# Shaping a nanobody against an HdeA/HdeB family protein

A tryptophan near the end of a helix is the landmark of this site on the target, an HdeA/HdeB family protein. Around its broad ring lies a mostly helical surface with a second tryptophan, serines, glutamines and glutamates.

Target sequence: MRALMMGLIGLGLTSGMAAAQGMDPANCAQSAKVVMEAVQARKDGIPQARTERELRRVLDRNAGQQLAEWIYSLPADELTPEVGRSWKAQCEGQ

Starting nanobody (VHH): QVQLVESGGGLVQAGGSLRLSCAASGFISSILLMAWFRRAPGKEREFVAAIGLIFGNTFYTDSVKGRFTISRDHAKNTVSLQMNSLRPEDTAVYYCAAARIFDFEPEGFNYWGQGTRVTVSA

The predicted pose of the binder on its target:
């Protein structure tokens, strides 16, 4: 929980993530939730640049940029819960 | 439309090494995952290795772990498969594949290369 992490957050800034309080990019379940939030933002008409800014804040700069680019490049009919499930499964290494 | 072109196949003795390359072009921004599959004579296409294009995380089928390494040159849109300690059972046509949505089954991949043959002699 965030209080347990004591606010020592350095998302993407130190590579080692000195007690980052945001999304841990290696946390598959957490990153899948971030993916689905971004999917919903696109469905709600949020411009890619705005979603990218939020993703870069939660994740590291490169991962956030690439994730926004991927999500906004998908065919619109593929913006389903399967996007998040697919990301989680890939991340877990099945 | 995404086009994938493999290279680097050939004939090698058991214990040897080969490096396969896959060059991707076209609308690659929609691709989450790139992978290598192989088809041995008389068998179905099977998953070999994959790399996620956002975090660079890698995945391998058990029979190649420790021997094969998948990597990506982001600047060149190229994915490579370094194959070391090759065995006769690695003989197959190797295919590069790309998916918009994750799956390790062949049916989940949207784009395929034409394949490059690898033959490993005893």
């Amino acid at each position: 929980m965030r209080a347990l992490m004591m606010g020592l957050i350095g998302l993407g800034l130190t590579s080692g993530m000195a007690a980052a309080q945001g999304m841990d990019p290696a946390n598959c379940a957490q990153s899948a939730k971030v993916v689905m939030e971004a999917v919903q933002a696109r469905k709600d008409g949020i411009p890619q640049a705005r979603t990218e800014r939020e993703l870069r804040r939660v994740l590291d700069r490169n991962a956030g940029q690439q994730l926004a680019e991927w999500i906004y490049s998908l065919p619109a009919d593929e913006l389903t819960p399967e996007v998040g499930r697919s990301w989680k499964a890939q991340c877990e290494g099945q | 439309q995404v086009q994938l072109v493999e290279s680097g196949g050939g004939l090698v003795q058991a214990g040897g090494s080969l490096r396969l390359s896959c060059a991707a072009s076209g609308f690659i921004s929609s691709i989450l995952l790139m992978a290598w599959f192989r088809r041995a004579p008389g068998k179905e296409r099977e998953f070999v290795a994959a790399i996620g294009l956002i975090f660079g995380n890698t995945f391998y089928t058990d029979s190649v772990k420790g021997r094969f390494t998948i990597s990506r040159d982001h600047a060149k849109n190229t994915v490579s498969l370094q194959m070391n300690s090759l065995r006769p059972e690695d003989t197959a046509v190797y295919y590069c594949a790309a998916a918009r949505i994750f799956d390790f089954e062949p049916e989940g991949f949207n784009y395929w290369g034409q394949g490059t043959r690898v033959t490993v002699s005893a």

All structures and outcomes here were computed rather than measured, with effects on binding judged from models of the complex. Residues are numbered sequentially along each chain, not by an antibody scheme.

At the start, the binder's CDR1 loop lay against target E69, W70, S73 and Q90. CDR2 met target Q66, W87 and G93, while CDR3 touched target W70 and residues from L74 to Q94. Each step made one substitution in the current lead, meaning the best binder design so far.

## Step 1: I101L

Binder I101, in CDR3, rested against target V83. Relative to the starting design, I101L made the nanobody a far better predicted binder, and the variant became the current lead. Leucine kept V83 and also reached target S86. The two side chains are the same size, so moving the branch away from the backbone probably improved the fit against this helix.

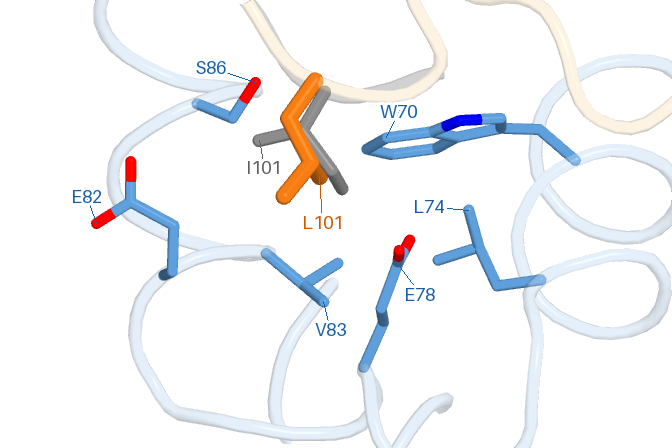
I101L, with the old side chain in gray, the new one in orange and target residues, including V83 and S86, in blue. These views use one predicted model apiece and draw its polar contacts as dashes; the text counts only contacts that most of the models share.

## Step 2: S29F

Binder S29, in CDR1, only grazed target E69, W70 and S73. In the S29F variant, modelled binding was much weaker than in the current lead. Phenylalanine lay against E69, while binder I54 lost target W70. A bulky ring seemed a poor partner for the acidic glutamate and may have shifted the binder.

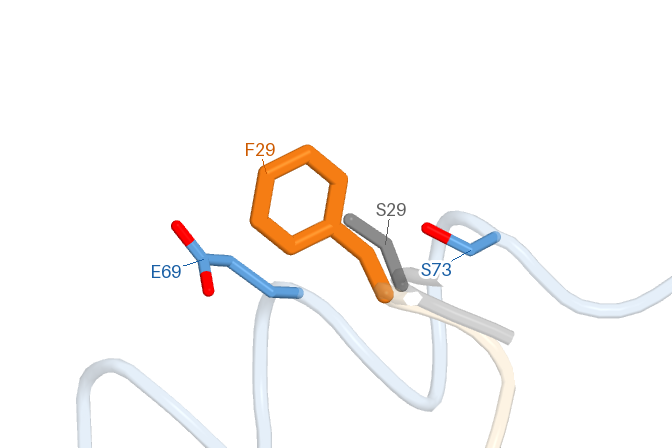
S29F beside target E69 and S73.

## Step 3: F59R

Binder F59, in CDR2, covered target Q90, G93 and Q94, where a helix gives way to a loop. The F59R mutant was expected to bind far less avidly than the current lead. Arginine found no lasting partner. The backbones of binder L32, I54 and F55 gained hydrogen bonds to Q90, but I54 left target Q66, L67 and W70. The new bonds apparently could not repay the lost packing.

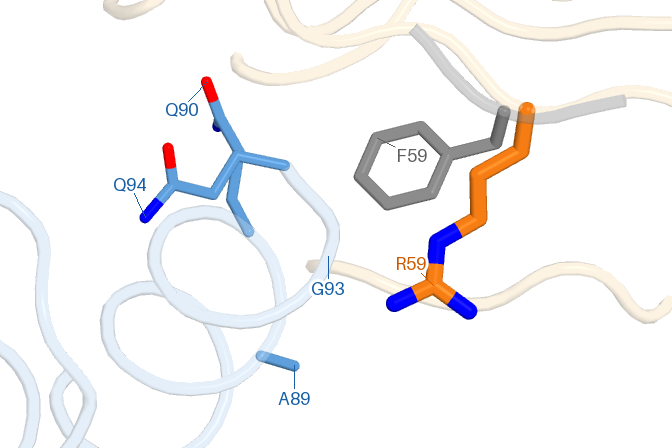
F59R with target Q90, G93 and Q94.

## Step 4: F102L

Binder F102, in CDR3, lay across target S86, A89 and Q90, its backbone hydrogen-bonded to S86. F102L was evaluated for its effect on binding, and the prediction was strongly unfavorable. Leucine retained the same partners and the bond, so the contacts did not explain the result. Perhaps the flat ring covered them more fully.

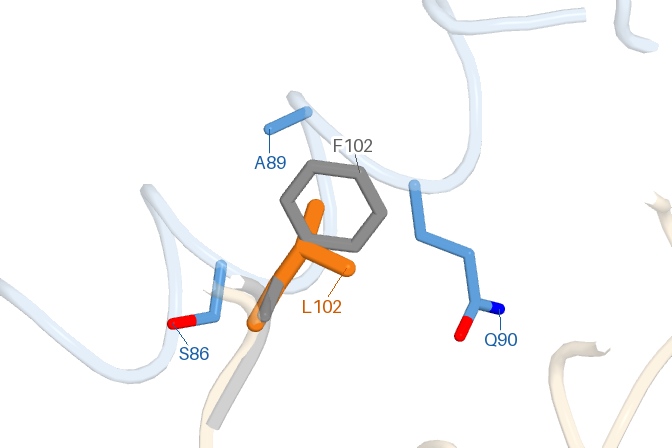
F102L against target S86, A89 and Q90.

## Step 5: L32R

Binder L32, in CDR1, sat among target W70, S86 and Q90. Relative to the current lead, L32R made the nanobody a much poorer predicted binder. The variant could not be placed reliably on the target, leaving its contacts unknown. A long, charged side chain was probably hard to accommodate where leucine had bridged the helices.

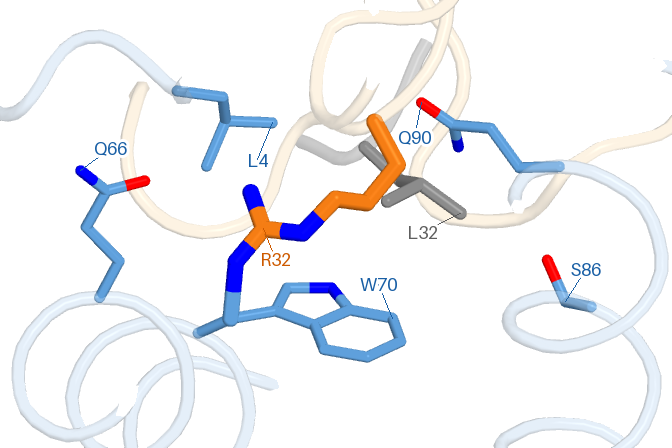
L32R with target residues including W70, S86 and Q90.

## Step 6: F59T

Threonine replaced binder F59, whose ring touched target Q90, G93 and Q94. In the F59T variant, the computed association was far weaker than in the current lead. Threonine formed a hydrogen bond to the backbone of G93 but gave up the ring's packing. Together with F59R, this suggested that broad nonpolar coverage mattered more here than polar groups.

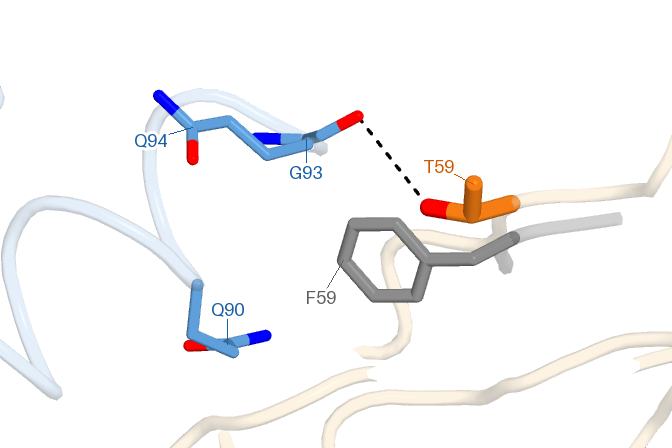
F59T near target Q90, G93 and Q94.

## Step 7: L101T

Binder L101, carried forward from step 1, contacted target V83 and S86. The L101T mutant was predicted to bind much less avidly than the current lead. No dependable arrangement of the complex emerged. Threonine is shorter, more polar and, like isoleucine, branched next to the backbone, all of which could make it a poor match for this patch.

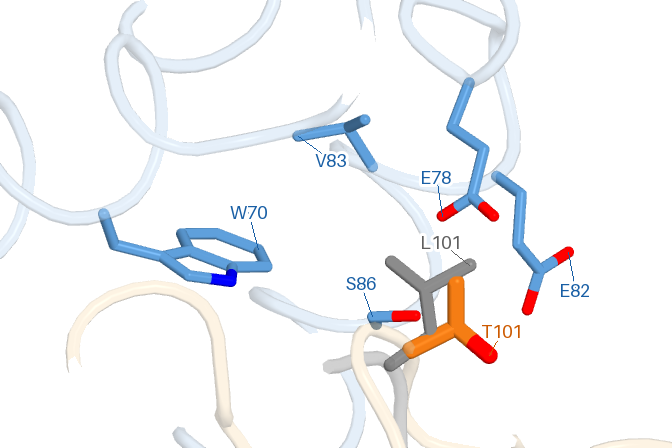
L101T with target residues including E82, V83 and S86.

## Step 8: L53S

Binder L53, in CDR2, made only glancing contact with target Q66. When L53S was assessed, its predicted effect on binding was about neutral, and the current lead kept leucine. Serine likewise just brushed Q66, although binder I54 lost target W70. The side chain at position 53 seemed to contribute little.

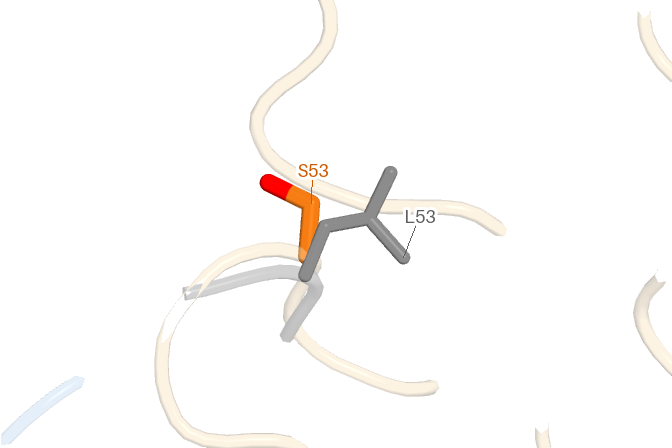
L53S, with no target residue near enough to be drawn.

## Step 9: L32M

Methionine took the place of binder L32, which nestled against target W70, S86 and Q90. Compared with the current lead, L32M gave a far poorer binder in the model. Methionine held W70 and reached target W87, but let go of S86 and Q90. Being nonpolar was apparently not enough, and leucine's compact, forked shape probably mattered too.

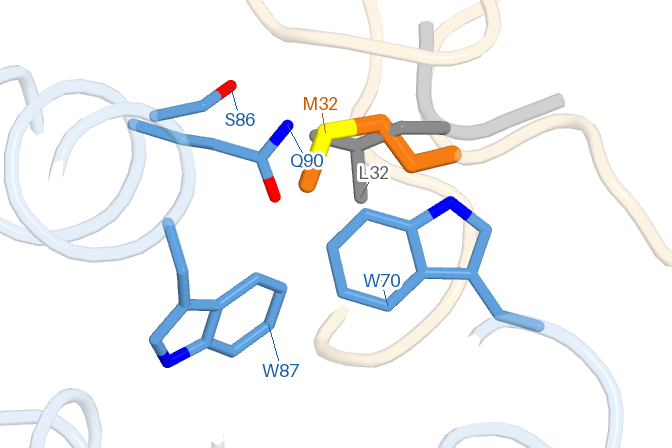
L32M among target W70, S86, W87 and Q90.

## Step 10: S30W

Binder S30, in CDR1, touched target S73 and made a backbone hydrogen bond to target W70. In the S30W variant, predicted binding was much weaker than in the current lead.

Tryptophan stayed against S73 and bonded to its backbone, but the W70 bond disappeared. Binder S29 gained contact with target E69 and a hydrogen bond to S73, and the binder L32 backbone bonded to target Q90. Meanwhile, binder F27 lost S73, and binder I54 lost target Q66 and W70. Such widespread changes suggested that the large ring had forced the binder to reseat.

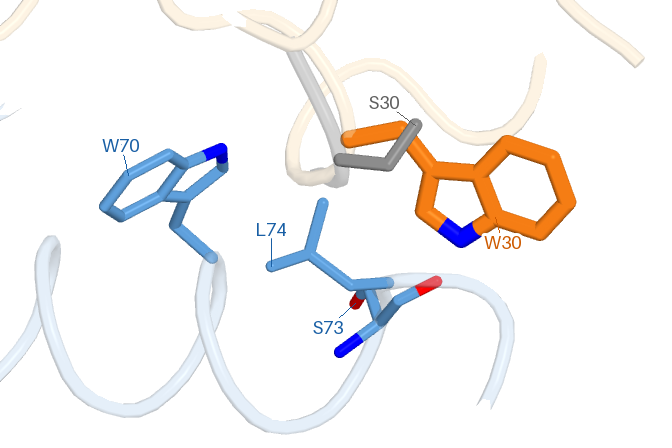
S30W beside target W70, S73 and L74.

## Step 11: I54V

Binder I54, in CDR2, was tucked against target A63, Q66, L67, W70 and W87. The I54V mutant was expected to hold the target far less tightly than the current lead. Valine kept only A63 and W87. Although just one carbon smaller, it seemed too short to span the surface between the tryptophans.

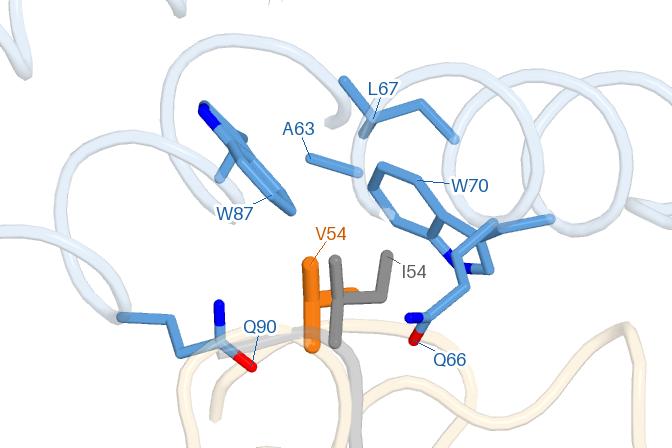
I54V with target A63, Q66, L67, W70 and W87.

## Step 12: F27M

Binder F27, in CDR1, leaned on target S73. F27M was evaluated, and the computed effect on binding was unfavorable. Methionine made no persistent contact with the target. The rigid ring probably stayed against the serine more readily than a flexible chain could.

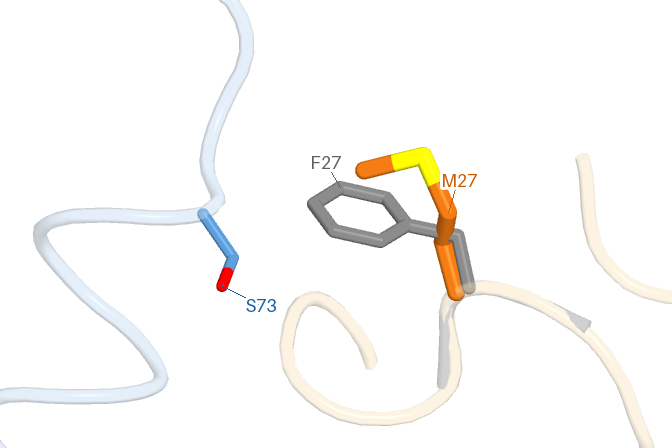
F27M next to target S73.

## Step 13: F55M

Binder F55, in CDR2, touched target A19, A63 and W87. Relative to the current lead, F55M made the nanobody a better predicted binder, and it was carried forward alongside I101L. Methionine kept W87 and exchanged the alanines for target C91, while binder I54 lost A63. Here flexibility may have helped, letting a long nonpolar chain settle along the helix bearing W87 and C91.

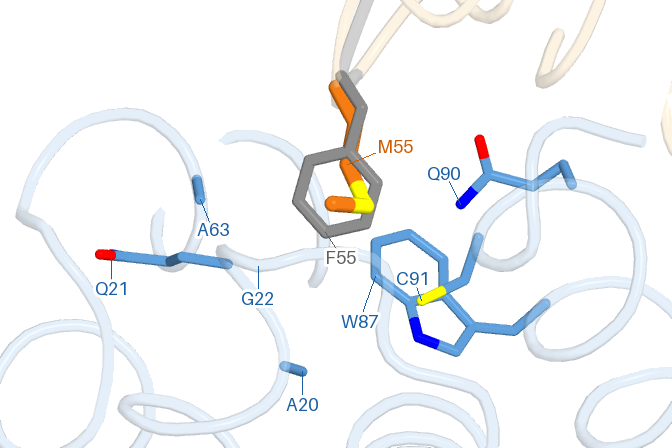
F55M with target residues including A63, W87 and C91.

## Step 14: I54G

In the new lead, binder I54 contacted target Q66, L67, W70 and W87. In the I54G variant, modelled binding was far weaker than in that lead. The model gave no trustworthy placement of the binder. Removing the side chain presumably emptied a hydrophobic space and loosened the loop, consistent with the cost of trimming it to valine.

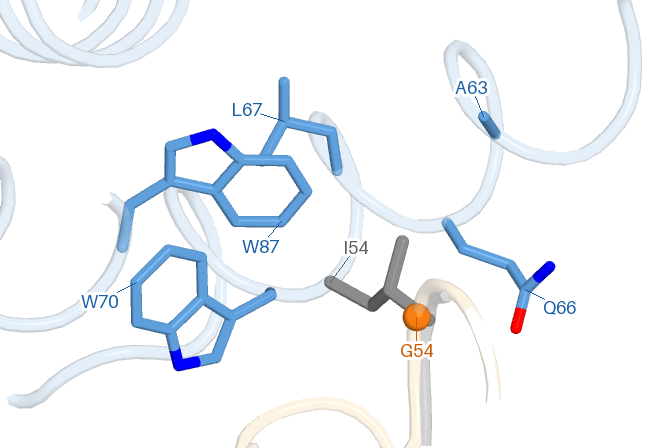
I54G laid onto the earlier design's pose, with target Q66, L67, W70 and W87.

## Step 15: L32G

Glycine replaced binder L32, removing the side chain that met target W70, S86 and Q90. The L32G mutant was predicted to bind far less avidly than the current lead. Its position on the target remained uncertain. The likely cause was the loss of nonpolar bulk between the target's helices.

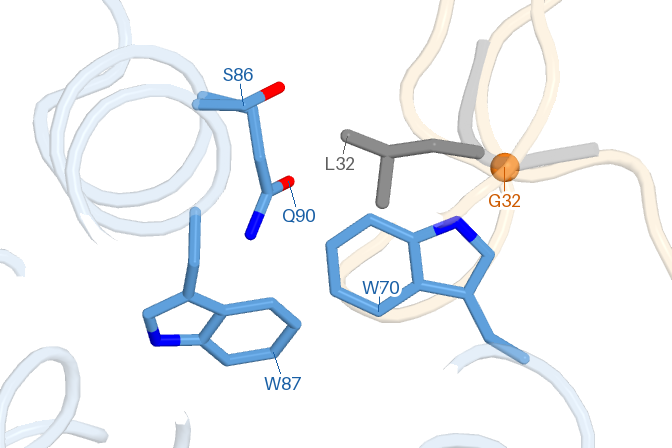
L32G superimposed on the earlier design's pose, with target W70, S86, W87 and Q90.

## Step 16: L32I

Binder L32, in contact with target W70, S86 and Q90, was exchanged for its isomer. L32I was assessed for binding, and the prediction was unfavorable. Isoleucine kept W70 and Q90 and added a backbone hydrogen bond to Q90, but missed S86. Binder I54 also traded target W70 for A63. The penalty was milder than for arginine, methionine or glycine, probably because isoleucine came closest to leucine's shape.

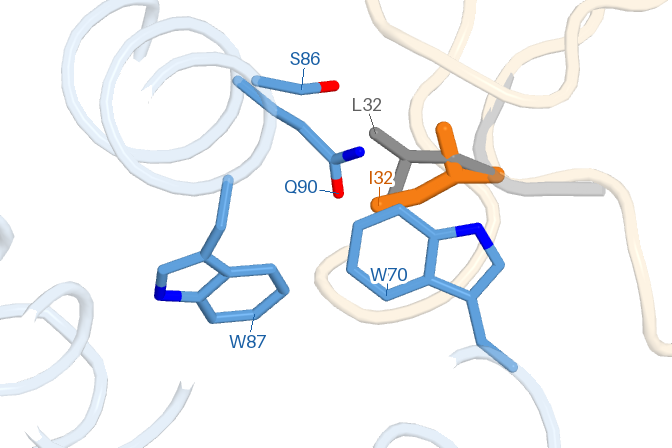
L32I among target W70, S86, W87 and Q90.

## Step 17: M55V

Binder M55 lay along target W87 and C91. Relative to the current lead, M55V yielded a poorer predicted binder. Valine retained W87 but not C91, supporting the idea that methionine's advantage came from its combination of reach and flexibility.

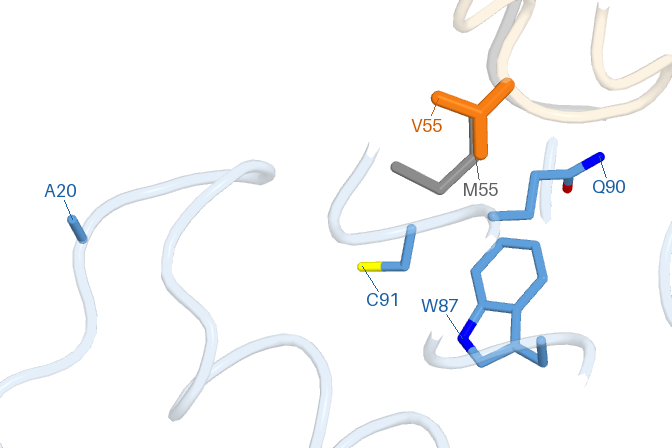
M55V with target A20, W87, Q90 and C91.

## Step 18: R100K

Binder R100, in CDR3, formed a salt bridge with target E78, rested on target L74 and P75, and made a backbone hydrogen bond to target W70. In the R100K variant, computed binding was much weaker than in the current lead.

Lysine preserved all of these except P75. Elsewhere, binder N57 lost its hydrogen bond to the target C91 backbone, and binder F59 lost target Q94. Charge alone seemed insufficient, and arginine's broad, flat tip may have helped seat the binder against the loop.

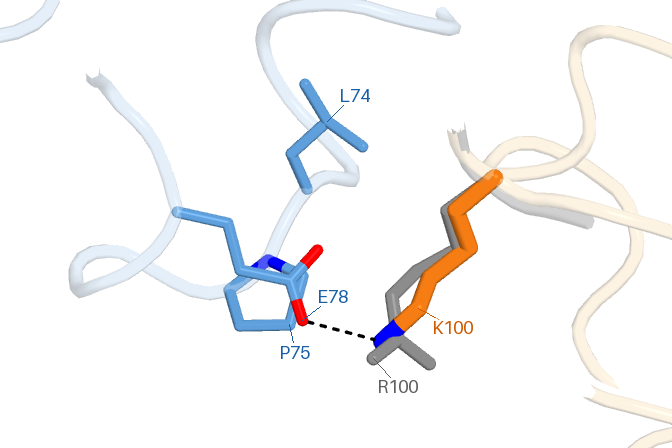
R100K beside target L74, P75 and E78.

## Step 19: N57L

Binder N57, in CDR2, hydrogen-bonded to the backbone of target Q90 and C91. The N57L mutant was expected to bind less avidly than the current lead. Leucine touched C91, but its side chain could not form those bonds. Binder L32, M55 and F102 gained contact with target W87, Q90 and Q94, respectively, while binder F59 lost Q94. The added packing apparently did not replace polar bonds at the helix end.

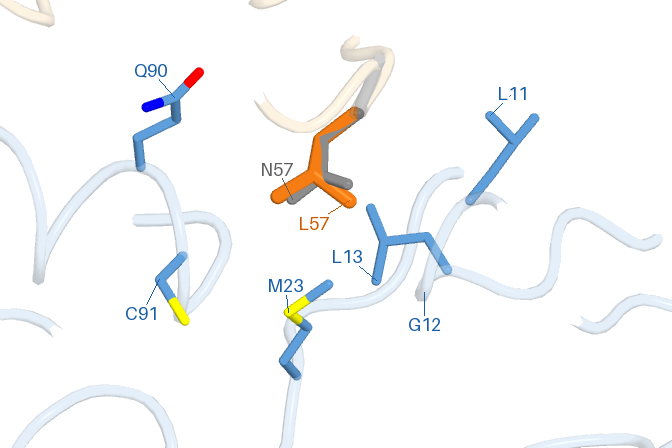
N57L, with the old binder laid onto the new pose, near target residues including M23, Q90 and C91.

## The resulting design

The best design carried I101L and F55M. It was predicted to bind far better than the start, and its interface was modelled with confidence.

Final sequence: QVQLVESGGGLVQAGGSLRLSCAASGFISSILLMAWFRRAPGKEREFVAAIGLIMGNTFYTDSVKGRFTISRDHAKNTVSLQMNSLRPEDTAVYYCAAARLFDFEPEGFNYWGQGTRVTVSA

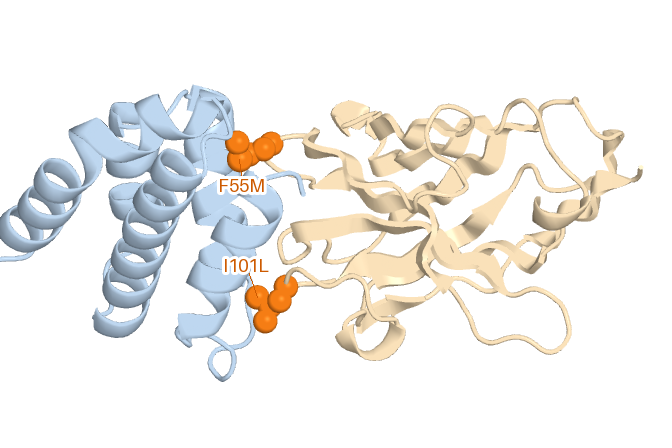
The whole final complex, with the target in pale blue, the binder in pale orange and the changed side chains, M55 and L101, as orange spheres.

## What this target wants from a binder

The predictions favored closely fitted nonpolar side chains on the target's helices: leucine at binder position 32 against target W70, S86 and Q90, isoleucine at 54 spanning target W70 and W87, methionine at 55 reaching target C91, and leucine at 101 against target V83 and S86. Phenylalanine was preferred at binder positions 27, 59 and 102.

Among polar residues, they favored a small binder S30 with its backbone bond to target W70, binder N57 bonding to the helix end, and binder R100 pairing with target E78 while covering L74 and P75. Binder position 53 accepted either leucine or serine.

The predictions argued against large rings at binder positions 29 and 30, arginine at 32 or 59, threonine at 59 or 101, and shorter side chains at 32, 54 or 55. Even conservative substitutions were often costly in the models, and new hydrogen bonds did not make up for lost packing.